The target was an antibiotic biosynthesis monooxygenase from bacteria.

Target sequence: MHTAFIRIKVRTDSAESVAAAMRALVAPTLAEQGCHVYSFYRDLDDPSLFLCFEQWASRADLDTHGSTAHVQAFLRAFGPVIERWESNHATTLTNEYDSCNEP

Starting minibinder sequence: NEEEIRKALLSELEELAEKLEKSGKDSASIEKLQKQIRRAIKEAQKIAGNEKYEEILFDLYYVRYYLGTFKEPKASAAKVKELIERLKQ

Predicted starting complex, target first:
């Protein structure tokens, strides 16, 4: 299992069109081999900052994702307005479905 | 003009490739490289509308995606070196 947290900062005047395009990436990405989790979020303080949470069966599946037609089309259309693309790769400290021990 | 922009872009890409080769994989190092990629993209955008430079632009968008997603500076450097060779032609 390969887990990634992605942060994508875009030009402010393009944030709404990028948000729509990111929503459109979800269904085709979830249909890819090895995709377990793929979800986008918008930062509450900076509406031009987008977050993605991803889990893939393998690093190789994530590599293949970058070569798909839908990722390539996104990068070609919105590459001009993306300012930063950053990540953290992680392993689970606890089961991701644990709600933790509530008092 | 176009030739001045081409030389500036070559200089930026050569610096970027060199820094990518020497870089660590930590988040702070990657953030600094992201700033350099942004500068290279801005230089390439000054010649927008030329097919050769549009392909170089797309490849830089992909390098930004790749570096940001995988945090592999040396592999990213290899991609930038290919761009440099195409730009020299």
């Amino acid at each position: 299992m390969h887990t990634a947290f992605i942060r994508i900062k875009v030009r402010t005047d393009s944030a709404e069109s990028v948000a729509a395009a990111m929503r459109a990436l979800v269904a085709p990405t979830l249909a890819e081999q090895g995709c377990h989790v793929y979800s986008f979020y918008r930062d509450l303080d900076d509406p031009s900052l987008f977050l993605c949470f991803e889990q893939w069966a393998s690093r190789a599946d994530l590599d293949t994702h970058g070569s798909t037609a839908h990722v390539q089309a996104f990068l070609r259309a919105f590459g001009p307005v993306i300012e930063r693309w950053e990540s953290n790769h992680a392993t689970t400290l606890t089961n991701e479905y644990d709600s933790c021990n509530e008092p | 003009n176009e030739e001045e922009i081409r030389k500036a872009l070559l200089s930026e890409l050569e610096e970027l490739a060199e820094k990518l080769e020497k870089s660590g994989k930590d988040s702070a190092s990657i953030e600094k490289l992201q700033k350099q990629i942004r500068r290279a993209i801005k230089e390439a955008q000054k010649i927008a509308g030329n097919e050769k430079y549009e392909e170089i632009l797309f490849d830089l968008y992909y390098v930004r995606y790749y570096l940001g997603t995988f945090k592999e500076p040396k592999a990213s450097a290899a991609k930038v070196k290919e761009l440099i060779e195409r730009l020299k032609q």

All structures and outcomes here were predicted by computer, and none has been tested at the bench.

The first mutant, F58G+F70D, was a large step back from the starting design in predicted binding. Both positions lay on binder helix 3, where Phe58 had rested against target Gln72, Leu75 and Arg76, and Phe70 against target Arg59, Leu62 and Asp63. The mutant could not be placed reliably on the target. Losing both rings probably removed important packing, and the new aspartate may have repelled target Asp63.

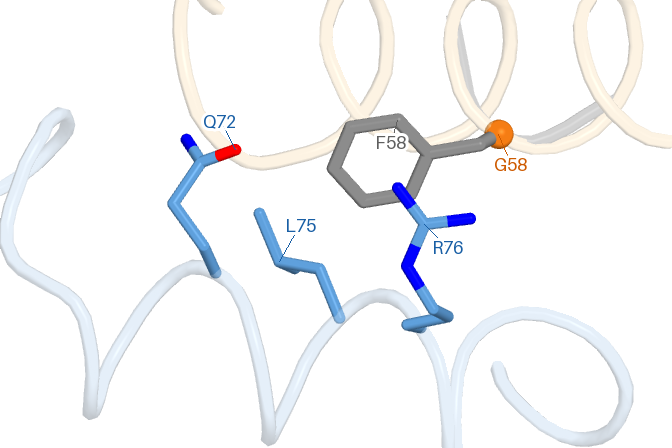
F58G overlaid on the parent's pose, with the old side chain gray, the new residue orange, and target Gln72, Leu75 and Arg76 blue. These views use one predicted model apiece and draw its polar contacts as dashes; the text goes by what most predictions agree on, which may be fewer bonds.

The binder was changed by F58Y+R64K, and predicted binding fell sharply. Binder Arg64, also on helix 3, had hydrogen-bonded to the backbone of target Gly79 and Ile82. Lysine may have bridged these less well than arginine's branched tip, but with no dependable complex, its effect could not be separated from that of the tyrosine.

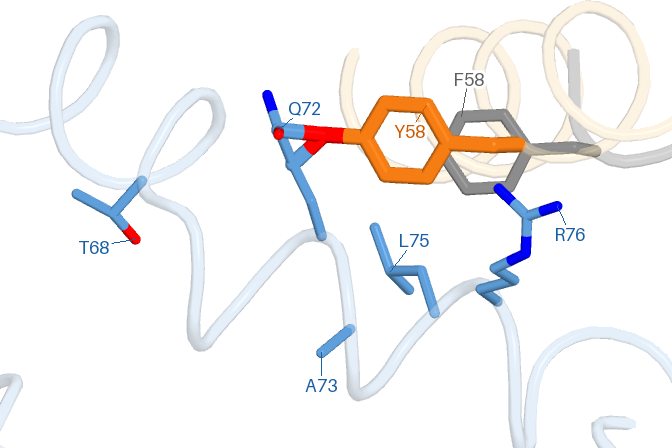
F58Y beside target Gln72, Leu75 and Arg76.

Given Q34E+F70N, the binder was expected to bind far worse. Its Gln34, on helix 2, had hydrogen-bonded to the backbone of target Trp85. Glutamate lacks glutamine's amide donor, and asparagine offers little of a phenyl ring's nonpolar surface. Either loss might explain why no clear binding arrangement emerged.

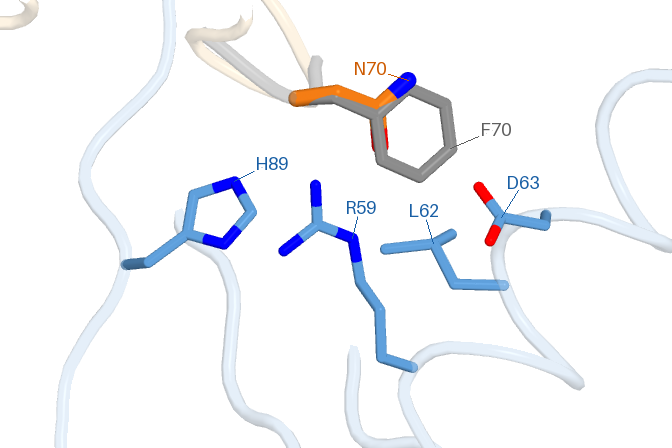
F70N overlaid on the parent's pose, with target Arg59, Leu62, Asp63 and His89.

The F58Y+T69S mutant showed reduced predicted binding. Binder Tyr58 kept contact with target Arg76 but gave up Gln72 and Leu75. Near the end of binder helix 3, Ser69 preserved threonine's hydrogen bonds to target Trp85 and His89, but its backbone lost the one to Ser87. Both conservative mutations thinned the interface, so neither could be blamed alone.

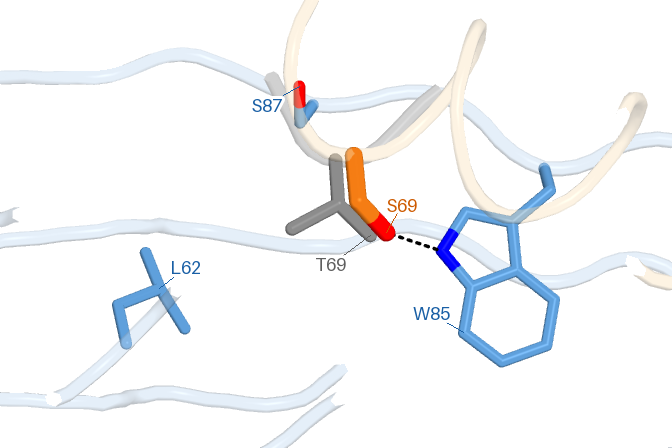
T69S with target Leu62, Trp85 and Ser87.

Swapped into the parent, Q34E+F58Y+F70N severely impaired modelled binding. The binder again had no convincing position on the target. Adding Tyr58 thus did not make up for replacing the binder's amide beside target Trp85 and its ring beside target Leu62.

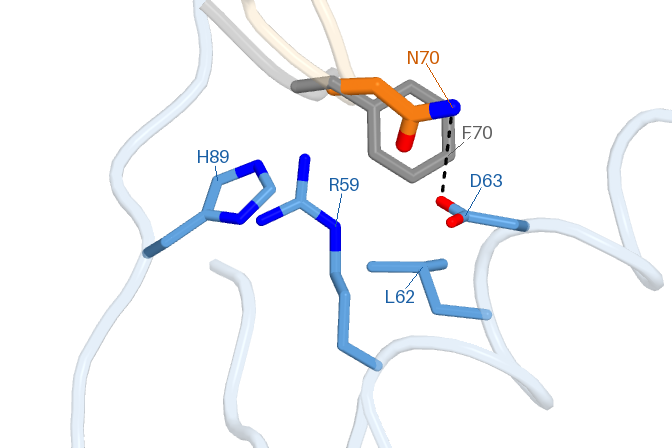
F70N among target Arg59, Leu62, Asp63 and His89.

With Q45E+G49H+Y62N, predicted binding went up. On binder helix 3, Tyr62 had leaned on target Leu75, whereas Asn62 hydrogen-bonded to target Gln72. Binder position 45, on helix 2, only grazed target Pro80 before and after, and loop position 49 made no lasting contact. A small amide finding a polar partner was the most visible explanation, though it was not tested alone. This mutant became the parent.

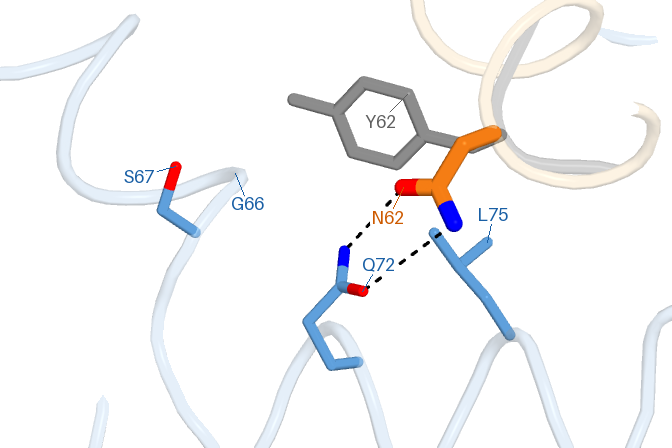
Y62N near target Gly66, Ser67, Gln72 and Leu75.

T69K+F70L marked a steep predicted decline from the new parent. Binder Thr69 had hydrogen-bonded to target Trp85 through its hydroxyl, and to Ser87 and His89 through its backbone. A long, charged lysine may not have fitted there, and leucine may have matched the neighbouring surface less well than a flat ring. The mutant's placement was too uncertain to tell.

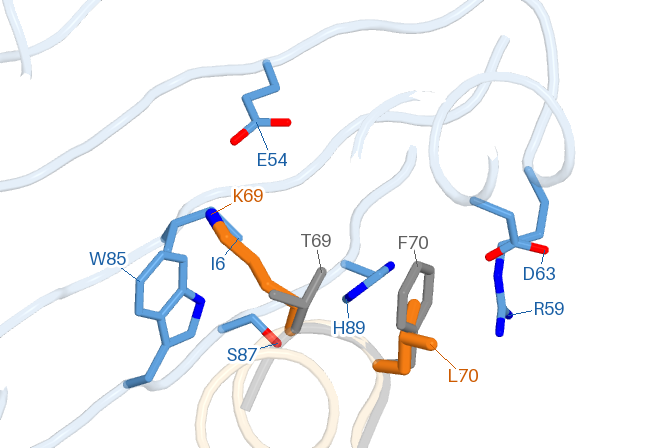
T69K+F70L overlaid on the parent's pose, with target residues including Arg59, Asp63, Trp85, Ser87 and His89.

Changing the parent by Q34E+T69S brought a large loss of predicted binding. Both original side chains had hydrogen-bonded to target Trp85, and no trustworthy complex remained. Every mutant carrying Glu34 had now fared badly, perhaps because it added negative charge near target Glu86, although it had never appeared alone.

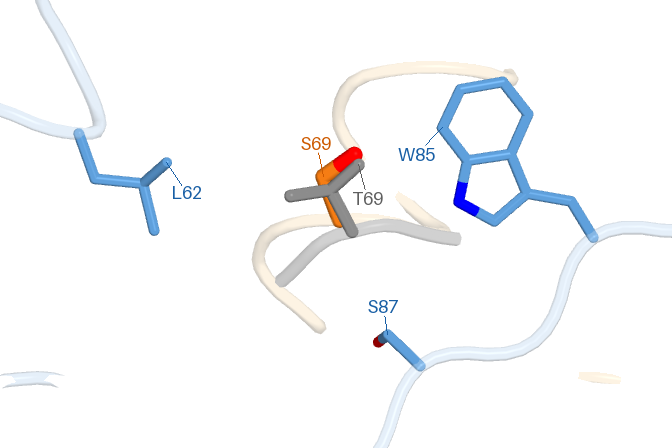
T69S next to target Leu62, Trp85 and Ser87.

Once given R38E+E54S+Y61D, the binder was predicted to bind much more weakly. Its Arg38, on helix 2, had hydrogen-bonded to the backbone of target Glu83. On helix 3, its Tyr61 had covered target Gly79 and Pro80, while its Glu54 only brushed target Arg76. No settled pose emerged, plausibly because a packing ring was lost and new acids approached target Glu83.

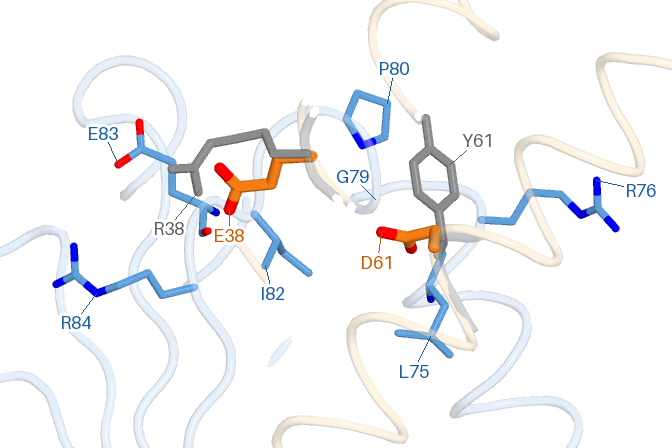
R38E+Y61D overlaid on the parent's pose, with target residues including Gly79, Pro80, Ile82 and Glu83.

The G68D+F70H mutant showed greatly reduced binding in the prediction. On binder helix 3, Asp68 touched target Trp85 and hydrogen-bonded to Ser87, but the backbone-to-backbone bond made by glycine was gone. Binder His70 bonded to target Arg59 and Asp63 while leaving Leu62. Although binder Tyr66 gained bonds to target Gly66 and Ser67, binder Gln34 and Thr69 lost theirs to target Trp85, as did binder Arg38 to target Glu83. The new polar contacts apparently could not replace the original fit.

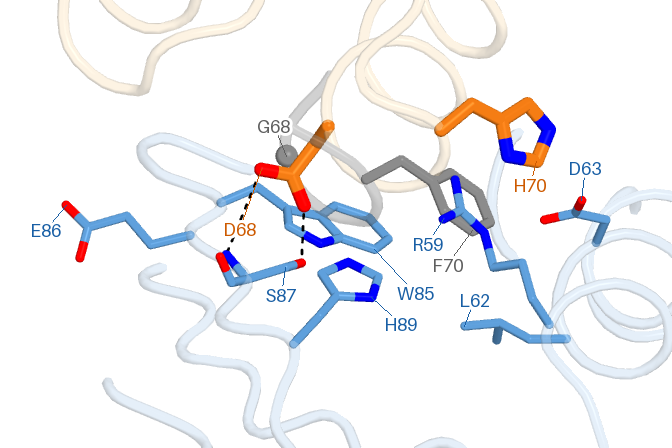
G68D+F70H with target residues including Arg59, Leu62, Asp63, Trp85 and Ser87.

Introduced into the parent, R64M+A78K boosted predicted binding. Binder Met64 still lay against target Ile82, without arginine's hydrogen bonds, and binder Gln34 gained packing against target Trp85. Position 78, on binder helix 4, had no persistent target contact either way. Those hydrogen bonds therefore seemed dispensable, and an uncharged chain may have suited target Ile82 better than arginine or the earlier lysine. Both mutations were carried forward.

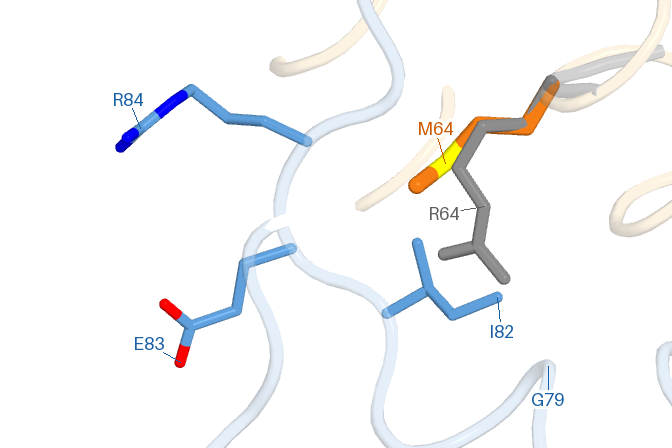
R64M beside target Gly79, Ile82, Glu83 and Arg84.

With R38N+F58Y, computed binding rose. In this parent, binder Arg38 had bonded to the backbone of target Gly79, Pro80 and Ile82 and lain against Glu83; the shorter Asn38 kept only the Ile82 bond. Binder Tyr58 again touched only target Arg76, which lost a salt bridge to binder Glu55 but gained packing from binder Tyr61. Binder Glu31 also settled against target Arg84. Tyr58 had previously appeared only in poorer mutants, so its value may have depended on its neighbours. This mutant became the parent.

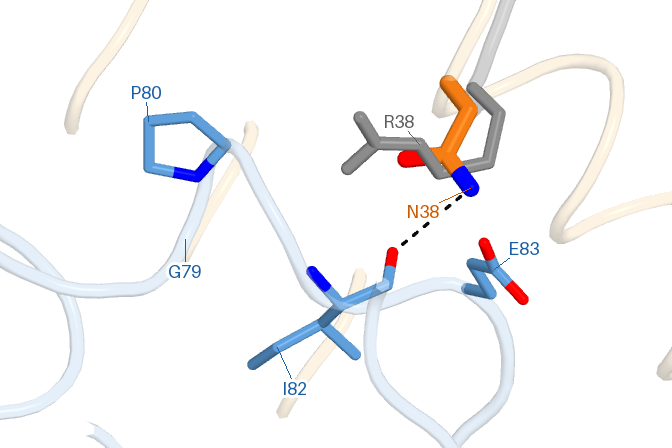
R38N with target Gly79, Pro80, Ile82 and Glu83.

E45D+N62W was a major setback for predicted binding. Binder Trp62 lay against target Gly66 and Ser67 instead of bonding to Gln72, and binder Asp45 no longer reached target Pro80. Binder Thr69 and Lys71 gained some packing, but the bonds from binder Asn38 to target Ile82 and binder Thr69 to target Trp85 disappeared. The bulky indole may have nudged the binder out of position.

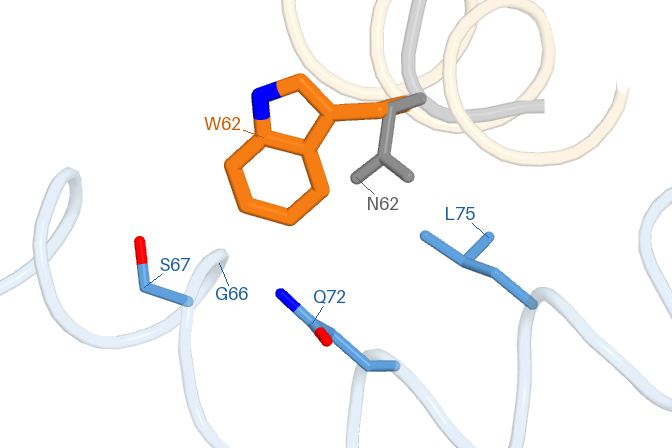
N62W near target Gly66, Ser67, Gln72 and Leu75.

The parent was altered by Y58F+F70I, and a large drop in modelled binding followed. Binder Phe58 recovered its original contacts and Glu55 its salt bridge, but the recent packing gains of binder Glu31 and Tyr61 vanished, along with Asn38's hydrogen bond. Binder Ile70 touched target Leu62 and Asp63 but met Arg59 only through a backbone hydrogen bond. Hydrophobicity alone may not have sufficed at position 70, though the reversion could also have contributed.

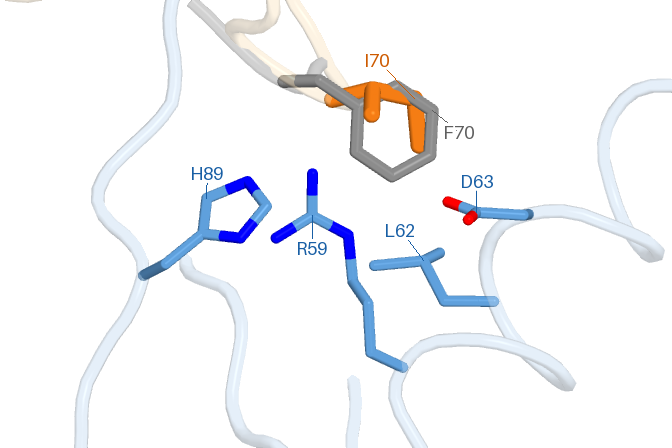
F70I among target Arg59, Leu62, Asp63 and His89.

Given E45H+Y65W, the binder was expected to hold the target far less well. Its Tyr65, on helix 3, had nestled among target Gly66, Val71, Leu75 and Trp85, whereas its Glu45 hardly met Pro80 of the target. No reliable complex was found, and tryptophan may have been too large for the tyrosine's site.

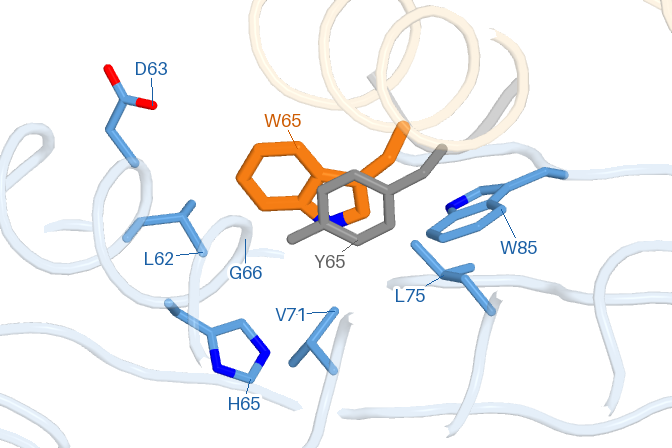
Y65W with target residues including Gly66, Val71, Leu75 and Trp85.

The N38T+E45L+Y66N mutant showed much weaker predicted binding. Threonine may have been too short to keep binder Asn38's bond to target Ile82. Binder Glu45 and Tyr66 had only skimmed target Pro80 and Arg59, respectively, and the mutant could not be positioned with confidence, so the contacts did not fully explain so large a loss.

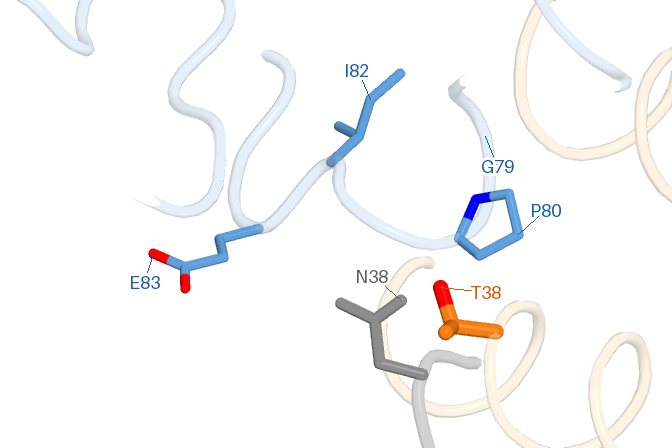
N38T beside target Gly79, Pro80, Ile82 and Glu83.

Placed in the parent, N38H+Y58W+K71H strongly impaired computed binding. Binder Lys71, in the loop after helix 3, had bonded to the backbone of target Ser87, while binder Asn38 and Tyr58 had engaged target Ile82 and Arg76. The new rings may have disturbed any of these, but the resulting pose was too uncertain to interpret.

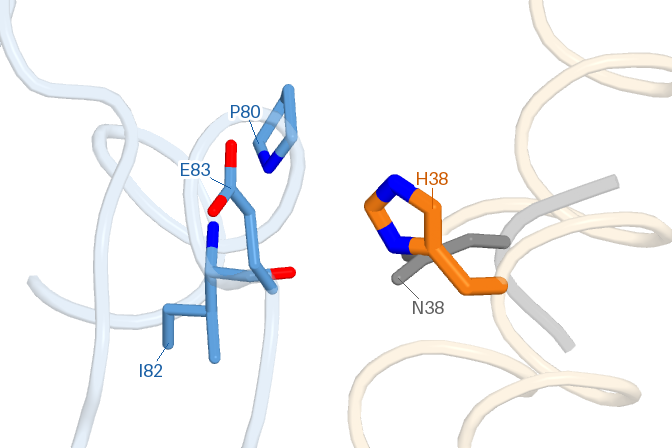
N38H near target Pro80, Ile82 and Glu83.

With S11K+E82D, predicted binding stayed about the same. These positions, on binder helices 1 and 4, made no sustained target contact before or after, which fitted the neutral result. The parent was kept.

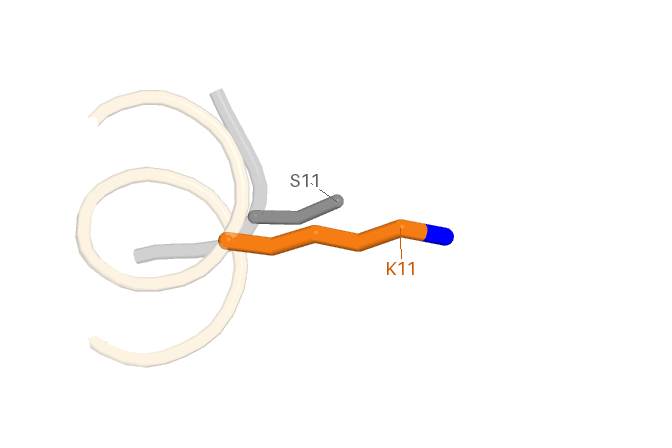
S11K, with no target residue near enough to draw.

The best design overall carried R38N+Q45E+G49H+F58Y+Y62N+R64M+A78K. It was predicted to bind far better than the starting design, with a confidently modelled interface.

Final sequence: NEEEIRKALLSELEELAEKLEKSGKDSASIEKLQKQINRAIKEAEKIAHNEKYEEILYDLYNVMYYLGTFKEPKASAKKVKELIERLKQ

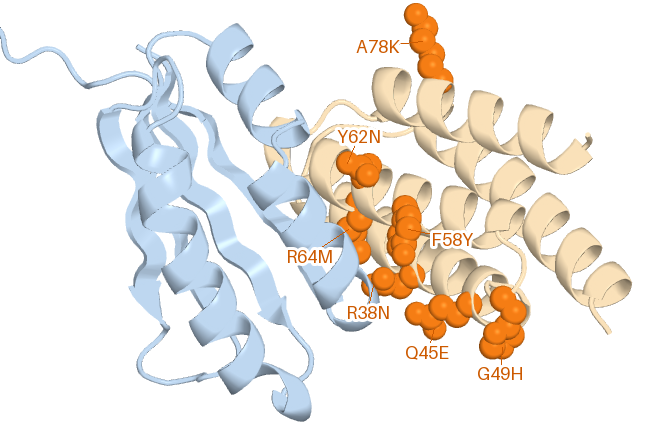
The whole final complex, with the target pale blue, the binder pale orange, and side chains that differ from the start as orange spheres.

Taken together, the predictions favored a binder whose helix 3 laid aromatic rings on the target's helical surface. Binder Tyr58 met target Arg76, binder Tyr61 covered target Leu75, Arg76, Gly79 and Pro80, binder Tyr65 sat among target Gly66, Val71, Leu75 and Trp85, and binder Phe70 lay on target Arg59, Leu62 and Asp63. Alongside these rings, binder Gln34, Gly68, Thr69 and Lys71 hydrogen-bonded to the target strand from Trp85 to His89, and binder Glu72 paired with target Arg59. Short amides were favored at binder positions 38 and 62, facing target Ile82 and Gln72. Methionine was accepted at binder position 64, although it was not among the final design's main contacts.

The predictions disfavored mutants that replaced binder Phe70, Thr69 or Gly68, put acids at binder positions 34, 38 or 61, stripped the ring from 58, or put tryptophan at 58, 62 or 65. Because the mutations always came in groups, these preferences remained inferences. They pointed to phenylalanine- or tyrosine-sized rings at the packing sites, with compact, uncharged residues at 38, 62, 68 and 69 to preserve the hydrogen bonds around them.